# Redesigning a nanobody against NLRP10

The target is human NACHT, LRR and PYD domains-containing protein 10 (NLRP10).

Target sequence: SLVVLQGSAGTGKTTLARKMVLDWATGTLYPGRFDYVFYVSCKEVVLLLESKLEQLLFWCCGDNQAPVTEILRQPERLLFILDGFDELQRPFEEKLKKRGLSPKESLLHLLIRRHTLPTCSLLITTRPLALRNLEPLLKQARHVHILGFSEEERARYFSSYFTDEKQADRAFDIVQKNDILYKACQVPGICWVVCSWLQGQMERGKVVLETPRNSTDIFMAYVSTFLPPDDDGGCSELSRHRVLRSLCSLAAEGIQHQRFLFEEAELRKHNLDGPRLAAFLSSNDYQLGLAIKKFYSFRHISFQDFFHAMSYLVKEDQ

Starting nanobody, numbered sequentially along the chain: EVQLVESGGGLVQPGGSLRLSCAASGFTFSYYAMAWYRQAPGKGRELVAGITSEGYTSYADSVKGRFTISRDNAKNTLYLQMNSLRPEDTAVYYCAAQRSGFYTWGTPDYWGQGTLVTVSS

Co-folded model of the target and the binder:
């Protein structure tokens, strides 16, 4: 069977996908249905050098000695979770062209079109904006929509986010007093930004006097809290504006080219120091052949979307 | 319970050699990429060398050609052979382990307690 799990940015699609893998592993989800469950991050698939099923399995297992023959003996007992179809990077298709392969020959497209392992189960997570690209590949799919946090789930999120119960209570009280902000926290990605912002304010000893009233204000409050000061003590305000413009430029270039992983060289092109910007960018090292390369991504896809949108506002003013 | 226990640190003269070991338990060693980090007084931790579960290695520029990382999956042990030691190599050396569905070097999942290496005349 094939299920498409859709929802706006930040609605917890990745968290749900990872939780499903854990719940399957503990025996509480789909007991006895699947011999193997494979999690595939679509934004990271561009790093797979070969479009072979064996390589995908080695990738998912983290082990070149995975028992591929045994795994593939009963394909109907396999589940592939393809997380973030909307984050499948366009350079991946260009990479395939360099090797003489068309996008139709890519492993992910062959899996989705049911040409490879047609009896396996697929779960695909995506934002709705990518459905135009996904639907032509589907034969029969169930569609499930993720709507966000209930009021009880929001309360639990605040309680679990803060290690100190008093901090959690103060933060939740602040949010509950602003009906618009409280409703915005229905979106888990926004809820995370709000919690991170409030935690940062509390750690800096600041008192929250006014709360943001919309998504843009929420992200701006986060940016204002975590954008680092200039190390040299010079024109720190000018340096902060430059870094902000550079983040906007990186995000806009990424969206324009459908790129979500960035090399260190790309950060340097935009005059960004990745380690100093950990509040906005996360990093991982990847083994690519004999080389180890560091790649960065925005901590949440919502940041990339936010900075991209901000870049249009700057351009519009000019 | 996961444990990473470093050994082999000590005092050595400049130009000398040391071999560090890290005994691992509480997880399937062969599924993890392993690394050595070091922390000099007053500085942050820095990656010195890493080795994937498949045996591919990476080195910081400051130690390239002088240090050799290796692993023995049968003994669940990680090694660092340090040759041509310099006073600036003085630091606490930490063993670290990371699991991923990729050949990746992110933030380590587990850390050892560290072993002190002092290089002085």

All structures and binding changes here are computed, not measured.

## 1. Y31H/G50A

With Y31H in CDR1 and G50A in CDR2, predicted binding is unchanged and remains poor. Neither this variant nor the starting nanobody settles into a reliable pose, so there are no contacts to compare. The starting sequence remains the template, the best design so far.

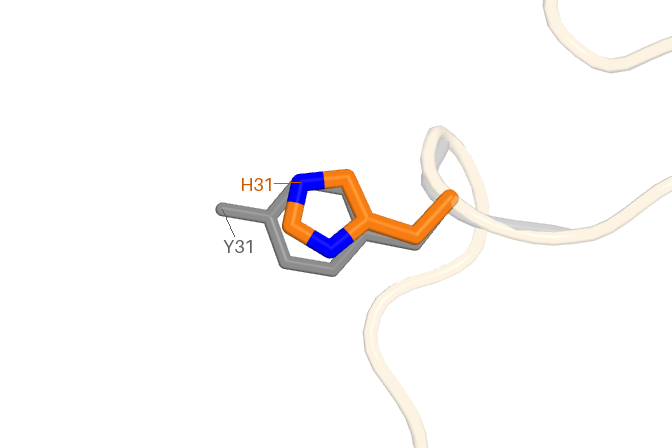
Y31H, with the old binder overlaid on the new pose: old side chains are gray, new ones orange and target residues blue, though none is close enough to appear here. Only one of the repeated predictions is pictured each time, with dashes for its possible hydrogen bonds; the text goes by what most predictions agree on, which may be fewer bonds.

## 2. S100E/D109R

The CDR3 substitutions S100E/D109R send computed binding sharply up. The nanobody now has a defined pose. Its Glu100 meets target Arg18 through a salt bridge, packing and a backbone hydrogen bond. Its Arg109 pairs with target Asp63 and hydrogen-bonds to the backbone of target Trp59. Complementary charges plausibly position the loop, though neither substitution can be credited alone. This variant becomes the template.

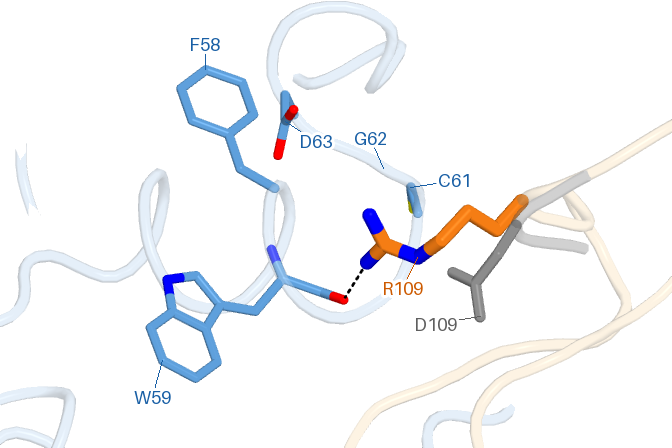
D109R near target Trp59 and Asp63, with the old binder overlaid on the new pose.

## 3. Y31H/T104N/T107Y

Combining Y31H with T104N and T107Y in CDR3 leaves predicted binding about the same. Binder His31 contacts target Ser283 and Asn284, whereas tyrosine lay against Ser282 and Arg299. Binder Asn104 retains threonine's contacts with target Val37 and Phe38 and adds Cys60, while binder Tyr107 reaches beyond target Cys61 to Tyr36, Gly62 and Pro67. The added contacts bring no net benefit, and the template stays.

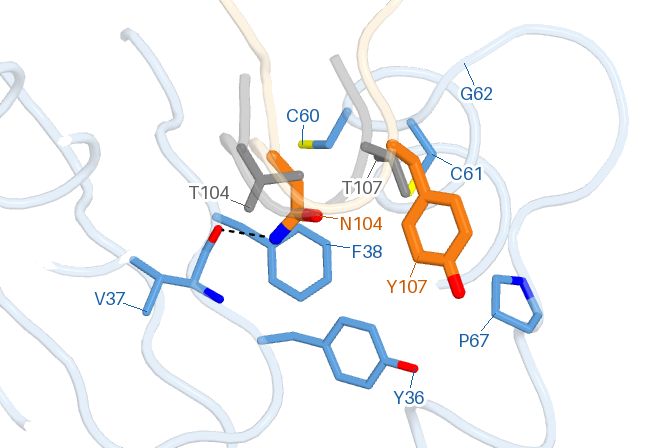
T104N and T107Y beside target Tyr36, Val37, Phe38, Cys60, Cys61 and Pro67.

## 4. Y31H/T107Y

Y31H/T107Y, with binder Thr104 left in place, is predicted to be helpful. The new Tyr107 ring lies against target Tyr36, Cys61 and Pro67, where threonine reached only Cys61. Binder Thr104 gains a backbone hydrogen bond with target Cys60. Binder His31 keeps target Ser282 but gives up tyrosine's other contacts, so the broader packing at 107 seems the likelier contributor.

Both substitutions enter the template. Variant 3 differs only by T104N, which suggests that asparagine cancels the gain there.

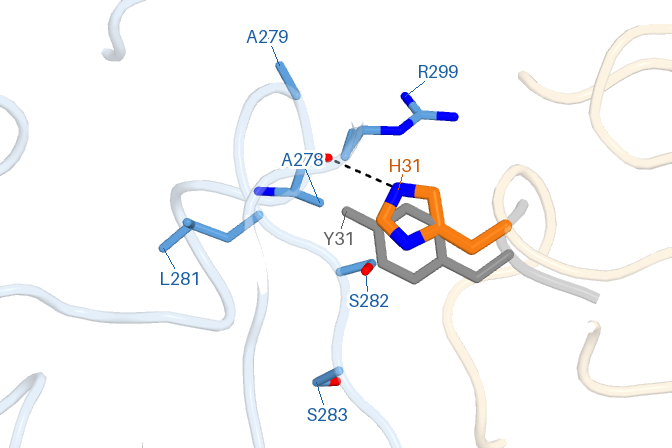
Y31H near target Ala278, Leu281, Ser282 and Arg299.

## 5. S30W/G50L/S58N/R99Q/R109H

This set, spanning all three CDRs, is predicted to be severely damaging, and no reliable pose survives. In the template, Ser58 hydrogen-bonds to target Asp23 and Thr26, while binder Arg99 and Arg109 pair with target Glu44 and Asp63. Disrupting these links or adding bulk at binder positions 30 and 50 could be responsible, but the effects cannot be separated. The variant is discarded.

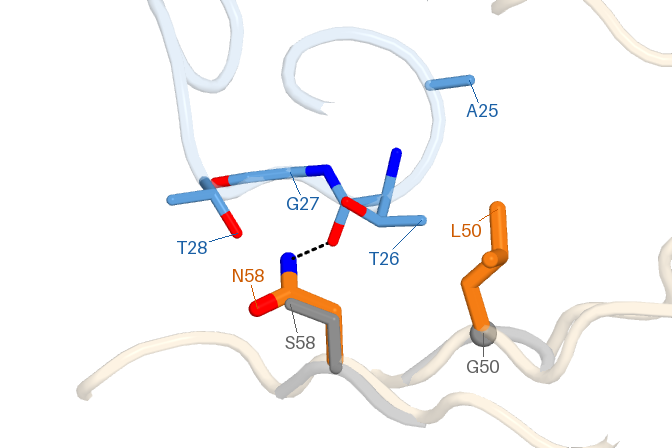
S58N and G50L near target Ala25, Thr26 and Thr28, with the old binder overlaid on the new pose.

## 6. Y56R/Y59S/E100D/Y107F

A nanobody carrying these four substitutions is predicted to bind far more weakly. Binder Asp100 keeps glutamate's charge but only grazes target Arg18, probably because it is shorter. Binder Arg56 loses tyrosine's hydrogen bond to target Asp23 and brings a positive charge near target Lys19. Binder position 59 stays peripheral, and Phe107 preserves the ring's packing, so suspicion falls on 56 and 100. None is kept.

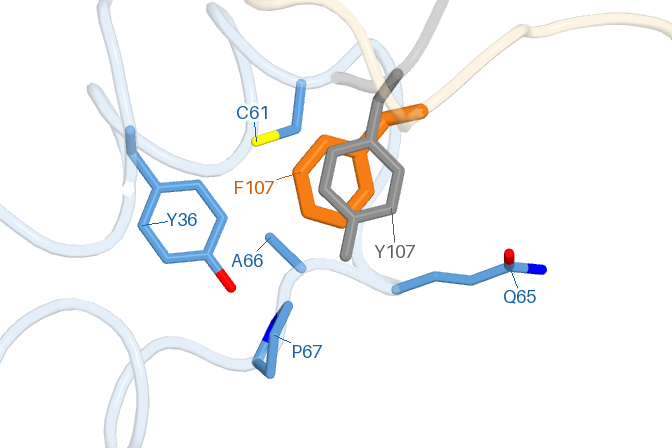
Y107F against target Tyr36, Cys61 and Pro67.

## 7. E100S/Y110H

Predicted binding is reduced by E100S/Y110H. Binder Ser100 hydrogen-bonds to target Glu44, but the salt bridge to target Arg18 is gone. Binder position 110 makes no lasting contact in either form, so the missing glutamate is the likelier cause. The template is retained.

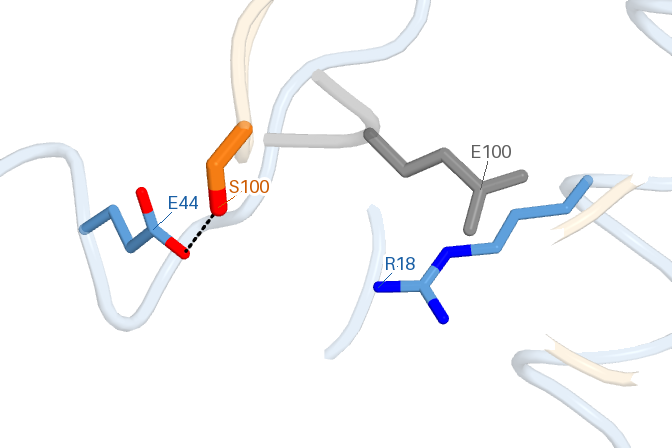
E100S with target Arg18 and Glu44.

## 8. Q98E/E100S

Computed binding also goes down with Q98E/E100S. Binder Ser100 now bonds to target Asn284, and binder Glu98, like the glutamine before it, finds no steady partner. Binder Glu54 forms a salt bridge to target Arg18 but loses its bond to Thr15. An acid elsewhere apparently cannot replace Glu100, and the template stands.

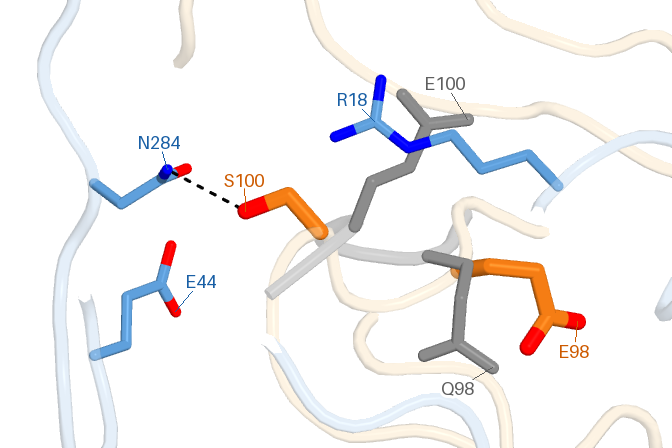
E100S and Q98E with target Arg18, Glu44 and Asn284.

## 9. H31N/Y56S/R99Y/G106N/Y107F

Together, these substitutions are predicted to be slightly advantageous. Where glycine had no steady contact, binder Asn106 rests against target Trp24 and Tyr36 and hydrogen-bonds to the Asp35 backbone. Binder Tyr99 trades the salt bridge with target Glu44 for hydrogen bonds to Glu44 and Tyr286.

Other contacts thin out: binder Asn31 only skims the surface, Ser56 loses target Asp23, and Phe107 loses target Tyr36. The foothold at 106 may outweigh these losses, although no variant isolates it. All five join the template.

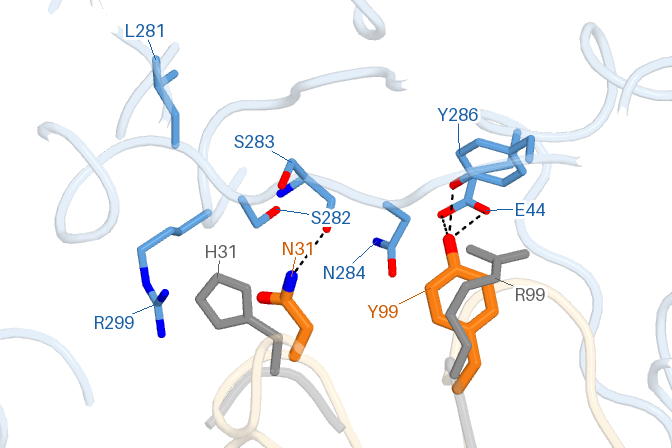
R99Y and H31N near target Glu44, Ser282, Asn284, Tyr286 and Arg299.

## 10. E54Q/Y99R

E54Q/Y99R is predicted to be harmless, without a gain. In CDR2, Gln54 keeps the hydrogen bond to target Thr15, suggesting that this contact needs no charge. Binder Arg99 only brushes target Glu44 and Tyr286, and the contacts do not explain why losing tyrosine's bonds costs so little. The template stays.

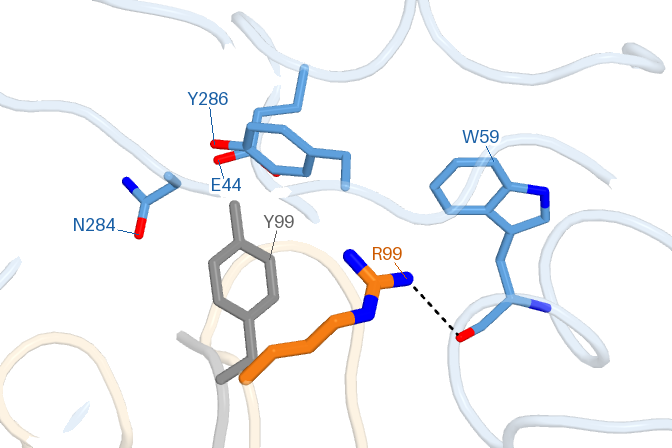
Y99R near target Glu44, Trp59 and Tyr286.

## 11. S58D

On its own, S58D in CDR2 leaves predicted binding essentially unchanged. Aspartate keeps the hydrogen bond to target Thr26 and adds one to Thr28, but loses serine's bond to target Asp23 and sits near its negative charge. Gain and repulsion may cancel. Ser58 remains in the template.

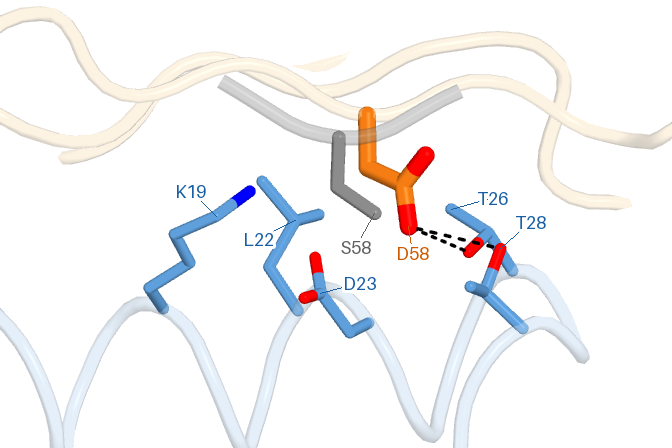
S58D beside target Leu22, Asp23, Thr26 and Thr28.

## 12. F27R/S30D/Y99R

Computed binding holds roughly level with F27R/S30D/Y99R. In CDR1, Arg27 makes a new salt bridge to target Asp285, while Asp30 loses serine's hydrogen bond to target Arg299. Binder Arg99 also turns toward Asp285. This looks like an even trade, and nothing is carried forward.

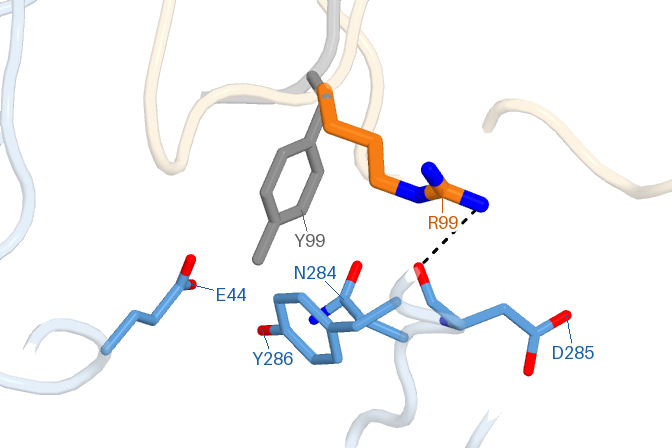
Y99R with target Glu44, Asn284, Asp285 and Tyr286.

## 13. Y99R

Y99R alone is predicted to be tolerated, with no real change. A salt bridge to target Glu44 replaces tyrosine's hydrogen bonds and packing. Either side chain seems to serve, so R99Y is unlikely to explain the small gain in variant 9. The template keeps Tyr99.

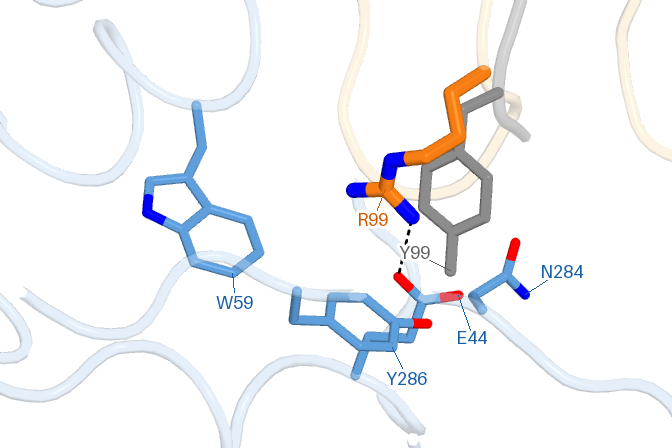
Y99R beside target Glu44, Trp59, Asn284 and Tyr286.

## 14. T28H/N31T/T104V

Predicted binding hardly moves with T28H/N31T/T104V. Binder position 28 stays marginal, and Thr31 settles against target Ser282. Binder Val104 loses threonine's hydrogen bond to target Val37 but keeps Phe38 and Cys60 and adds Tyr36. Given the result with asparagine, the branched shape shared by threonine and valine may matter more than polarity. The template is unaltered.

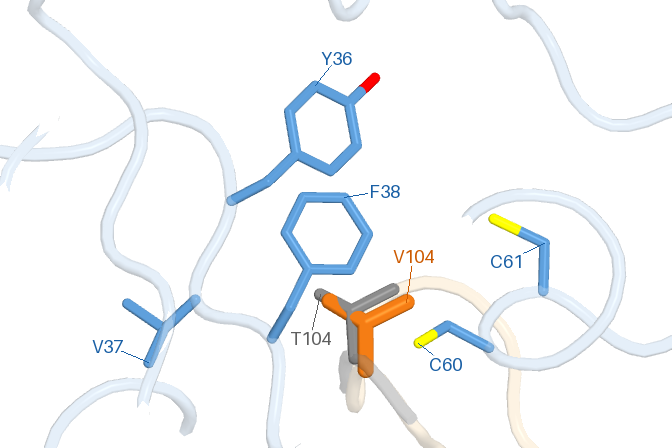
T104V among target Tyr36, Val37, Phe38 and Cys60.

## The final design and what NLRP10 favors

Variant 9 is the best design, predicted to bind far more tightly than the start. It carries Y31N/Y56S/R99Y/S100E/G106N/T107F/D109R.

Final sequence: EVQLVESGGGLVQPGGSLRLSCAASGFTFSNYAMAWYRQAPGKGRELVAGITSEGSTSYADSVKGRFTISRDNAKNTLYLQMNSLRPEDTAVYYCAAQYEGFYTWNFPRYWGQGTLVTVSS

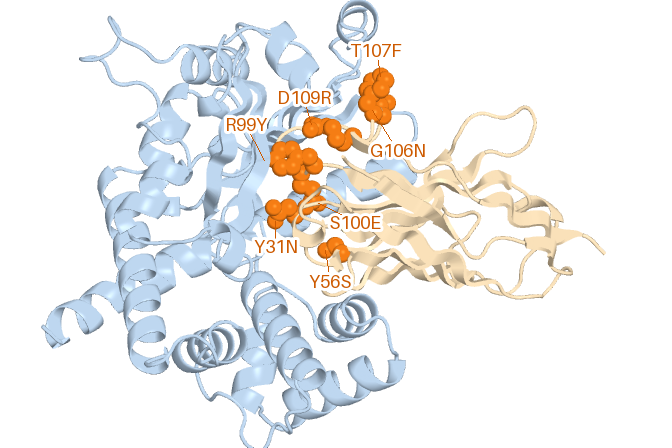
The final complex, with the target pale blue, the binder pale orange and side chains that differ from the start as orange spheres.

The predictions favor an interface carried by CDR3. Binder Gly101 and Tyr103 pair backbone to backbone with the target strand at Ser41 and Tyr39. Binder Phe102 packs among target Val40, Val45, Leu56 and Trp59, while binder Trp105 covers target Val21, Leu22 and Ala25. These four binder residues are never varied, so their importance is inferred from contacts.

Around that core, the clearest predicted preference is glutamate at binder position 100, long enough to reach target Arg18. The better designs also have a small branched residue at 104 and an aromatic ring at 107, and Asn106 may add a little. Binder Arg109 accompanies the large early gain, although its salt bridge is not among the final contacts. CDR2 supplies polar contacts along the target helix from Thr15 to Thr26, while binder position 31 is permissive and 99 accepts tyrosine or arginine.

The predictions argue against shortening or neutralizing Glu100, placing asparagine at 104 and, less certainly, putting arginine at 56 or bulky residues at 30 and 50.